The target is holo-[acyl-carrier-protein] synthase from an Aerophobetes bacterium. The site is a largely helical patch with adjoining loops, and the binder is a nanobody of 115 residues.

Target sequence: MMVKGVGIDIVEIDRVRNALQKWGDIFENKILTGEEISSKEKSSKGRVTFLAGRFAAKEAIFKSLGISIPYWQKLSILAGERGEPVVKFRKEILKESKVKNVKRILVSISHSKKYAVAQALVLG

Starting nanobody: QVQLQESGGGLVQPGGSLRLSCAASGSVSSIYATGWYRQPPGKQREWVATIVRSGILKYADSVKGRFAISRDNAKNTVYLQMNDLKPEDTAVYYCNANSQYGLSWGQGTQVTVSS

The two are predicted to dock like this:
Amino acid sequence: MMVKGVGIDIVEIDRVRNALQKWGDIFENKILTGEEISSKEKSSKGRVTFLAGRFAAKEAIFKSLGISIPYWQKLSILAGERGEPVVKFRKEILKESKVKNVKRILVSISHSKKYAVAQALVLG
Amino acid sequence: QVQLQESGGGLVQPGGSLRLSCAASGSVSSIYATGWYRQPPGKQREWVATIVRSGILKYADSVKGRFAISRDNAKNTVYLQMNDLKPEDTAVYYCNANSQYGLSWGQGTQVTVSS
Repeated sequence: MMVKGVGIDIVEIDRVRNALQKWGDIFENKILTGEEISSKEKSSKGRVTFLAGRFAAKEAIFKSLGISIPYWQKLSILAGERGEPVVKFRKEILKESKVKNVKRILVSISHSKKYAVAQALVLG
Repeated sequence: QVQLQESGGGLVQPGGSLRLSCAASGSVSSIYATGWYRQPPGKQREWVATIVRSGILKYADSVKGRFAISRDNAKNTVYLQMNDLKPEDTAVYYCNANSQYGLSWGQGTQVTVSS
């Protein structure tokens, strides 16, 4: 398999905190799929940071595919056996992709106190 | 802690209906989301539907329009109404609850769609 796309996104955690304060569950439910919501790991202080990471990861994926419209509900980023992010995407998103023959999407997420950053690699 | 018990599974003909129940006990006020999953024979567990505490409902594409998730807060029970059942819906169905104590799973209930 070859790398066919790459994307990166960085987001201020305070921006996500402010959106959650203003919109609450509406904002979270816009970004996360039902599968993500019913399967995400517990973390009381980590809700904002978790969501910032997923927001950055999905943005990085959209960039890596050349997609300008954020199809939040067509991507799930789930926890693998070791807690690593695993991308599950609906095939319909590939019709919007500028990258062809997409077989796999990999993502890595990191954060500090102020920022969440994610990188996406598209493999084909 | 949160404990979950599924019920309502059984054998049904194609085109039939079943309603599954997921009864919650323990620290039920801490639950912010309840999900239904299924594991078909020889396959990995897959997500079916989610109900969020706020009432937002979400469905997998394969069941949208045929299944309906709902909640009775007085009984601390979440339901999955399954209509127009097909052989590919045959699976062990599990519910889970996401709460301040983490993720809790039920034991599963078998649904078999066969003539």

All structures and outcomes here are computed, and none is measured. Numbering runs sequentially along each chain, with no antibody scheme applied.

The site centers on target residues G34 to K40, flanked by N29 and R90. The nanobody meets it with its three CDR loops and with framework residues Y37, W47 and D61. Each mutant is compared with the baseline, the best design so far, which at first is the starting nanobody.

What does T50S do in CDR2? It is predicted to be very harmful. The binder's T50 packs against target G34 and S38 and hydrogen-bonds to both, reaching G34 through its backbone. Serine keeps the hydroxyl and lacks only a methyl group, yet the mutant has no reliable docked position. The contacts do not show why so small a change costs so much.

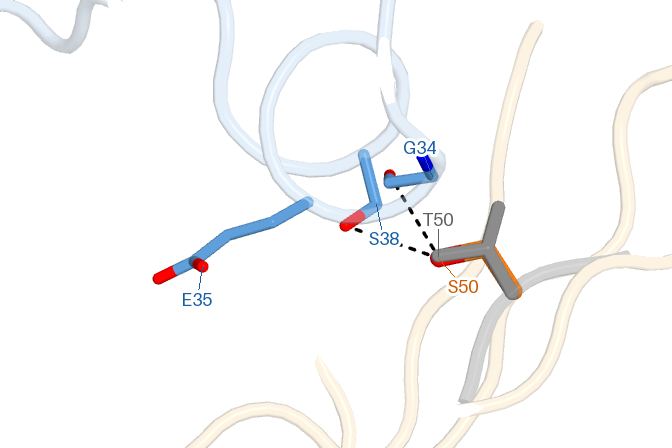
T50S beside target G34, E35 and S38, with the old side chain in gray, the new one in orange and the target's residues in blue. Throughout, dashed lines are the polar contacts of just the one model drawn; the description keeps to bonds found in a majority of the models.

How does Y32R fare in CDR1? It is predicted to be harmless, with no real gain. The tyrosine rests against target K40, whereas the arginine finds no lasting partner, and binder L103 picks up contact with target E41. The aromatic ring appears dispensable, but the baseline keeps Y32.

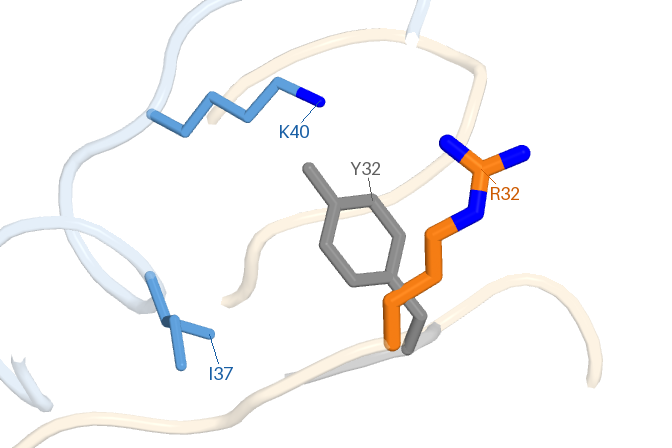
Y32R with target I37 and K40.

What happens with N98I in CDR3? Predicted binding is much weaker. The asparagine hydrogen-bonds to the backbone of target I37 and K40, and with isoleucine no convincing complex forms. A branched hydrocarbon cannot make those bonds and probably sits poorly against polar main-chain atoms.

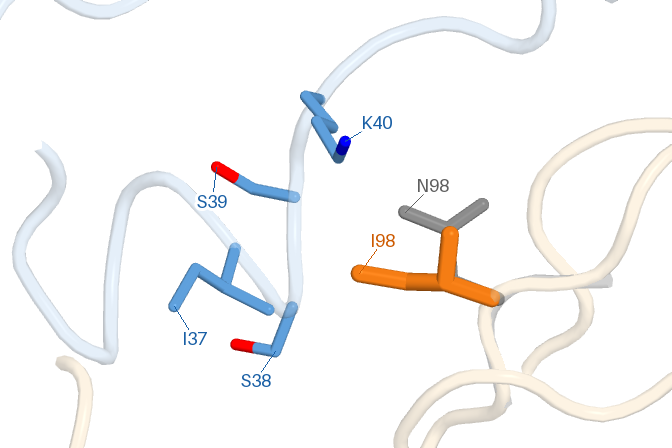
N98I laid onto the earlier design's pose, with target I37, S38, S39 and K40.

What comes of A33S in CDR1? The mutation is computed to be favorable, and it joins the baseline. Alanine and serine both only graze target I37 and S38, so the visible changes lie elsewhere. Binder Y37 trades its hydrogen bond to target S38 for packing, and binder T50 stops packing on that residue. Binder V52 comes against target N29 as binder K58 eases away, while binder K64 nears the like-charged target R90. The interface seems to resettle, though no single contact explains the gain.

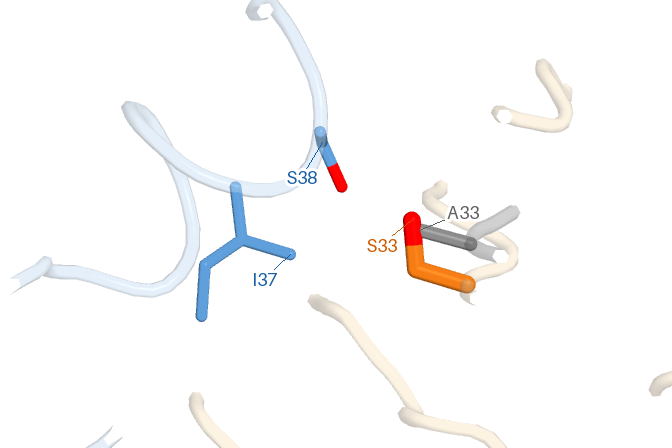
A33S next to target I37 and S38.

How does L103T play out in CDR3? It is predicted to impair binding severely. The leucine packs on target E41, while the threonine instead hydrogen-bonds to the backbone of target K40. Binder N98 loses its own bond to that backbone, and binder S54 touches target D25. The new polar contact apparently does not repay the lost packing and the disturbance at N98.

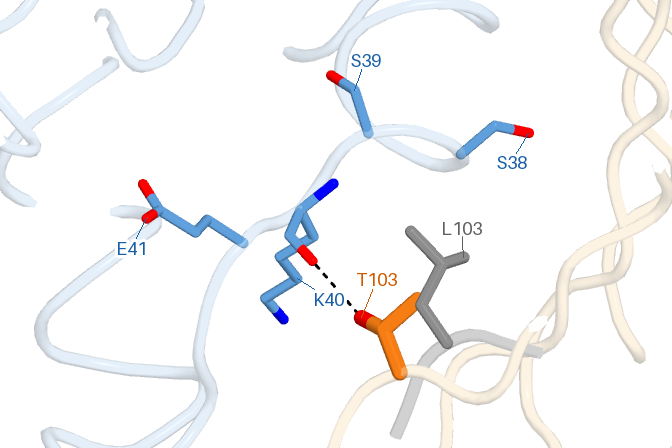
L103T alongside target S38, S39, K40 and E41.

What is the effect of Y32D? It is computed to be highly unfavorable. In this baseline the binder's tyrosine just brushes target K40, yet aspartate leaves the nanobody without a dependable placement. Since arginine is tolerated, losing the ring is an unlikely cause. Negative charge near target E41 may matter, but target K40 and K42 are also nearby, so the reason remains uncertain.

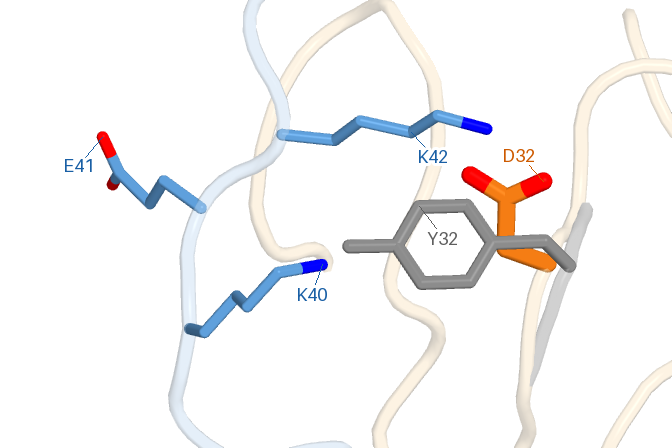
Y32D overlaid on the earlier design's pose, near target K40, E41 and K42.

Where does N98F lead? To far weaker predicted binding. The binder's asparagine now hydrogen-bonds to the backbone of target I37, S38 and K40, and the phenylalanine mutant fails to settle on the target. Its ring offers no such bonds and probably needs more room than there is.

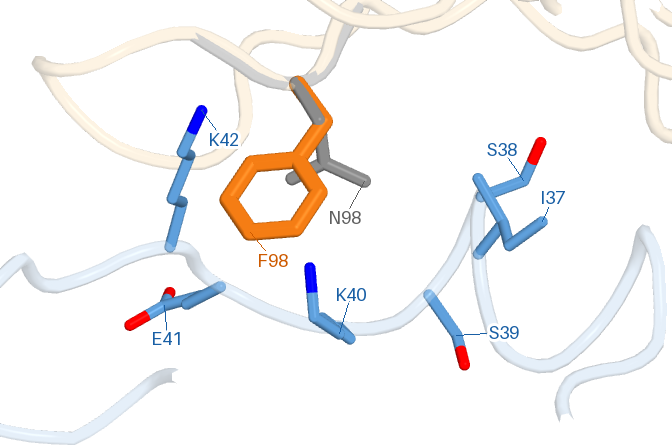
N98F placed on the earlier design's pose, with target I37 through K42.

What does S33V bring? This mutation is predicted to be very harmful. The binder's serine makes only glancing contact with target I37 and S38, but with valine the docking becomes uncertain. Alanine and serine both fit here, which suggests a space too tight for a branched side chain.

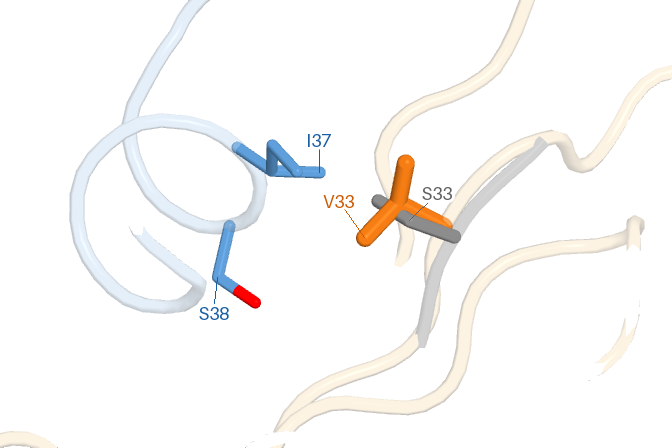
S33V superimposed on the earlier design's pose, beside target I37 and S38.

How does the design respond to N98H? Histidine is computed to be strongly unfavorable. It can form hydrogen bonds, but no trustworthy complex emerges to replace the asparagine's hold on the backbone of target I37, S38 and K40. Polarity alone seems insufficient, and the ring may be too bulky.

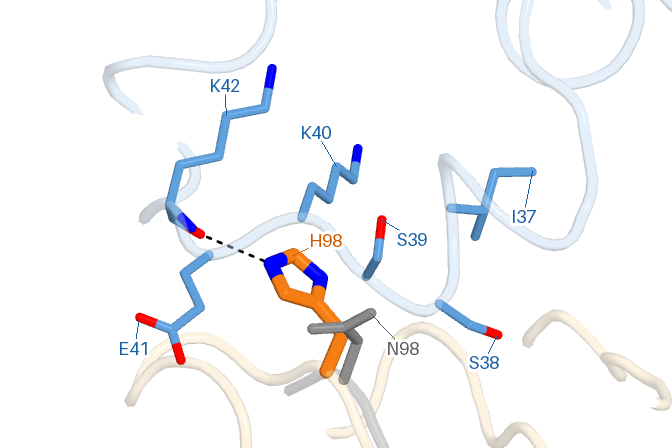
N98H with target I37 through K42.

What follows from S54R in CDR2? Predicted binding is much weaker. The serine lies at the fringe of target N29, while the arginine reaches over to pack on target D25. Despite their opposite charges, no salt bridge appears. The contacts leave the size of the loss unexplained.

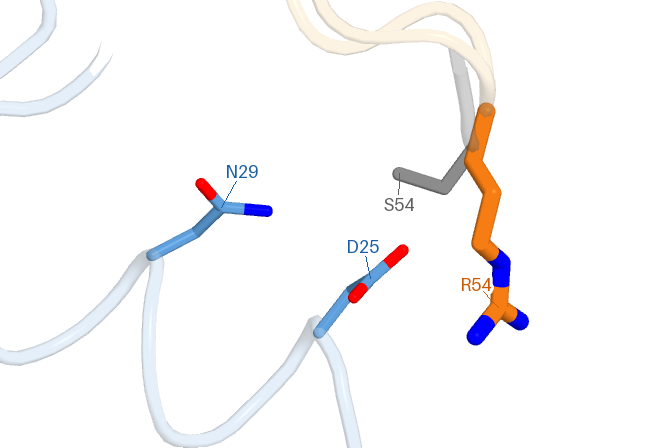
S54R near target D25 and N29.

And what of S54Q? It is predicted to impair binding greatly. The serine's light touch on target N29 gives way to a mutant with no well-defined binding position. As both charged and neutral long side chains fare badly, this part of CDR2 may need a small residue.

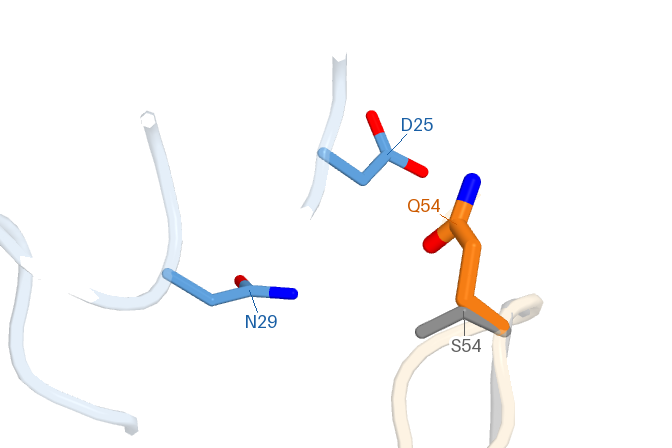
S54Q set onto the earlier design's pose, with target D25 and N29.

What is the result of L103G? It is computed to be very unfavorable. Glycine removes the side chain that packs on target E41, and the nanobody can no longer be placed with confidence. Lost packing is a plausible cause, perhaps compounded by a floppier CDR3.

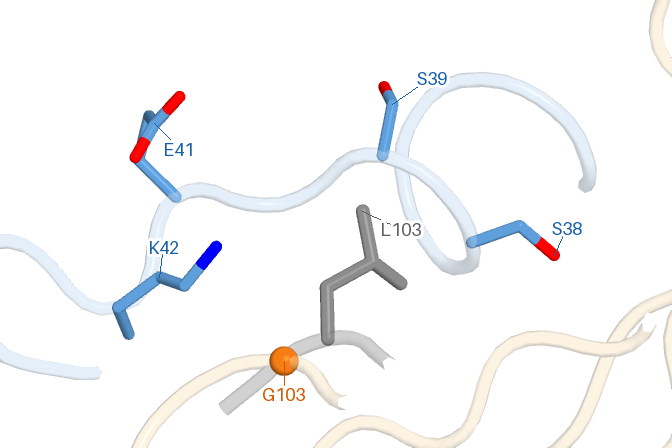
L103G with target S38, S39, E41 and K42.

How does N98S compare? It is predicted to improve binding, and the baseline now carries A33S+N98S. Serine keeps the hydrogen bond to the backbone of target K40 and gives up those to target I37 and S38. Meanwhile binder K58 gains packing on target I37, and binder L103 on target S39. A smaller polar residue may let its neighbors sit closer, which also fits the poor showing of isoleucine, phenylalanine and histidine.

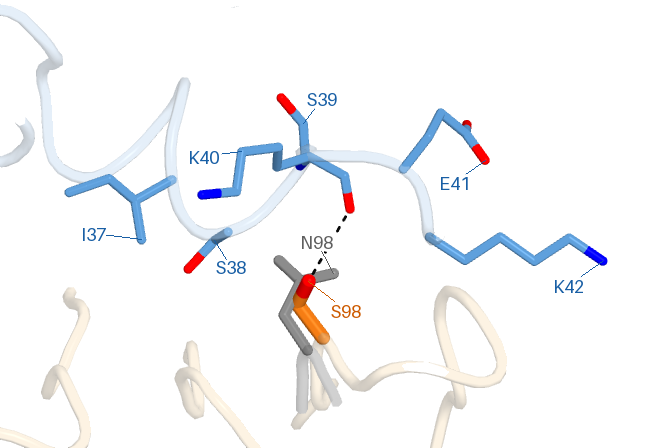
N98S beside target I37 through K42.

What does K58H change in CDR2? Predicted binding is stronger, making A33S+K58H+N98S the baseline. The lysine hydrogen-bonds to target Q73 and to the backbone of target N29 and L32. Histidine gives these up, but bonds to N29 itself and packs against it while staying on target G34 and I37. Binder S54 gains a hydrogen bond to target D25, binder I56 packs there too, and binder K64 moves away from target R90. The compact ring probably seats CDR2 more snugly on the helical surface.

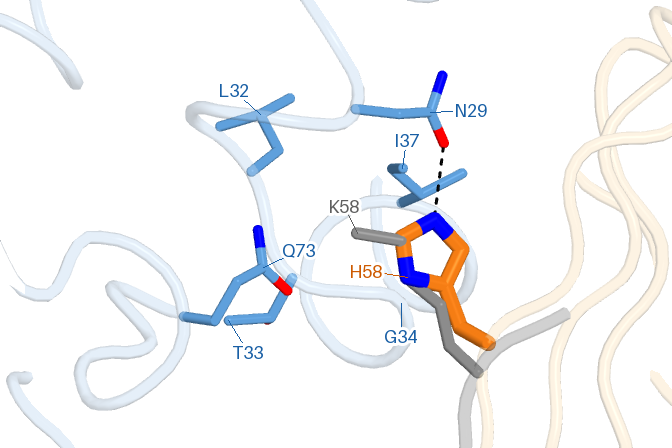
K58H among target N29, L32, T33, G34, I37 and Q73.

How does T50H turn out? It is predicted to be highly harmful. The binder's threonine sits against target G34, hydrogen-bonding to its backbone and to target S38, and the histidine mutant yields no credible complex. Glycine lets a partner approach a helix closely, so there is probably no room for a ring.

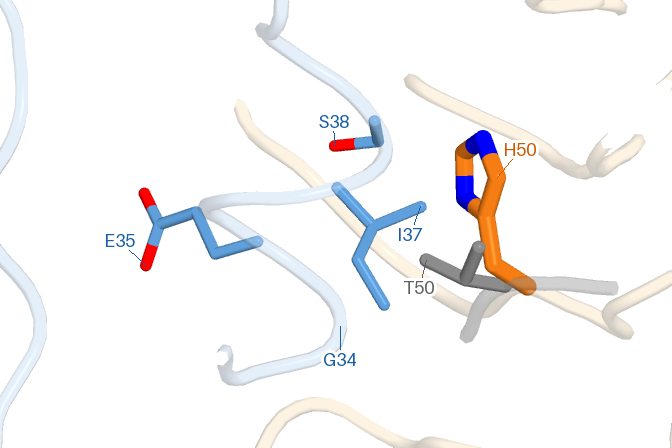
T50H with target G34, E35, I37 and S38.

What happens with L103R? The mutation is computed to be very unfavorable. The leucine now packs on target S39, K40 and E41. Arginine keeps all of these and adds a salt bridge to E41 and a hydrogen bond to the backbone of target S38. The contacts do not explain the loss, though confining a flexible, charged side chain and stripping away its water can cost more than new bonds return.

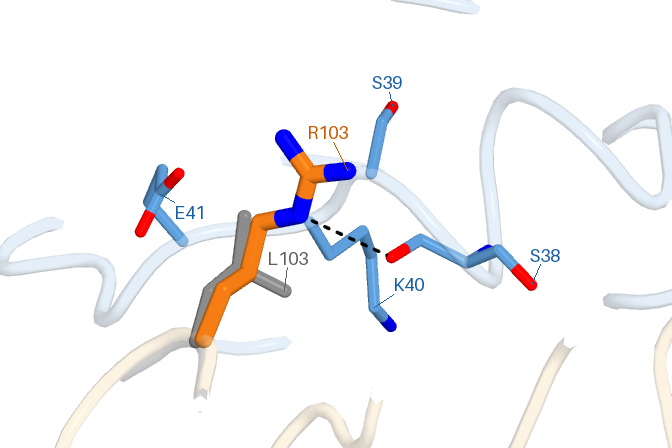
L103R against target S38, S39, K40 and E41.

What does L103Y give? Predicted binding is far weaker. Tyrosine still packs on target K40 and E41 but loses the leucine's contact with target S39. With smaller, charged and aromatic replacements all faring badly, leucine's particular size and nonpolar shape seem to suit this stretch.

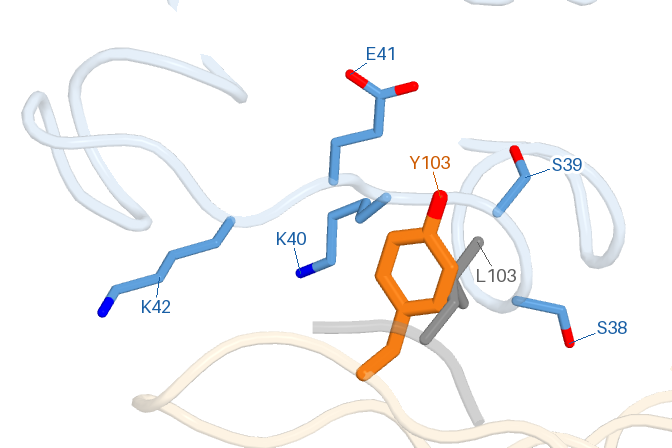
L103Y alongside target S38 through K42.

What difference does T50A make? It is predicted to be harmless, leaving binding about level, and the baseline retains T50. Alanine loses the hydrogen bonds to target G34 and S38 and only skims those residues. Binder W47 gains a hydrogen bond to S38, which may compensate, while binder V52 and H58 lose packing on target I37. The threonine's hydroxyl thus appears optional, and the poor result with serine stays unexplained.

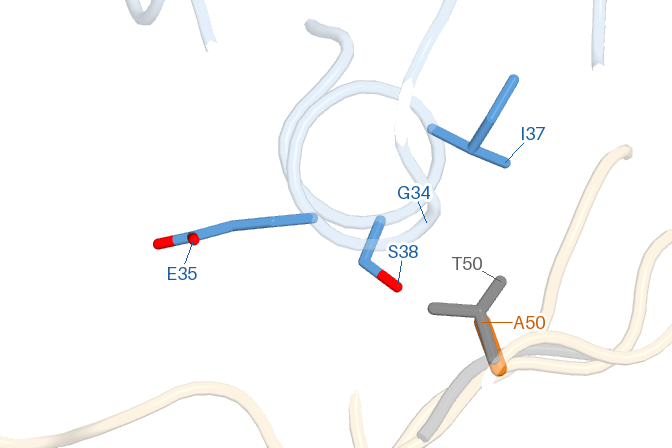
T50A near target G34, E35, I37 and S38.

How does H58Q fare? It is predicted to impair binding sharply. The histidine hydrogen-bonds to target N29 and packs on N29, G34 and I37. Glutamine shifts toward target T33 and G34, bonding to the backbone of G34 and leaving N29 and I37. Binder I56 also loses target D25, and binder S98 loses its bond to target K40. Contact at N29 and I37, which both lysine and histidine can make, may help hold the wider interface in place.

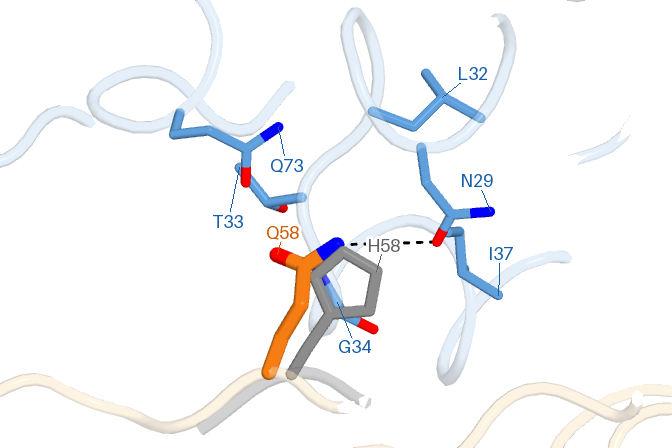
H58Q with target N29, L32, T33, G34, I37 and Q73.

The best design overall is A33S+K58H+N98S. Its predicted binding is much stronger than that of the starting nanobody, and its interface is modelled with confidence.

Final nanobody: QVQLQESGGGLVQPGGSLRLSCAASGSVSSIYSTGWYRQPPGKQREWVATIVRSGILHYADSVKGRFAISRDNAKNTVYLQMNDLKPEDTAVYYCNASSQYGLSWGQGTQVTVSS

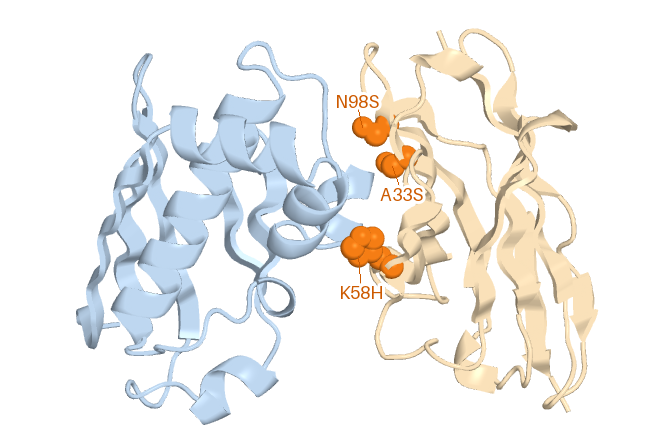
The whole final complex, with the target in pale blue, the binder in pale orange and the side chains that differ from the start as orange spheres.

For this target, the predictions favor a close fit built largely from compact side chains. In CDR2, histidine at 58 spans target N29, G34 and I37, supported by binder V52 on I37 and by binder S54 and I56 at target D25. Binder position 50 takes threonine or alanine against target G34 and S38. In CDR3, N96 and a small polar residue at 98, best serine, bond to the backbone of target S38 and K40, while leucine at 103 covers target S39 to E41. Serine is preferred at binder position 33. Framework Y37 and W47 pack on the central helix and D61 pairs with target R90, though these three are untested by mutation.

The predictions disfavor aspartate at binder position 32, valine at 33, serine or histidine at 50, long side chains at 54, glutamine at 58, rings or branched hydrocarbons at 98, and every replacement tried for leucine at 103. An added hydrogen bond or salt bridge does not in itself bring stronger predicted binding here, and size and shape appear to count for more.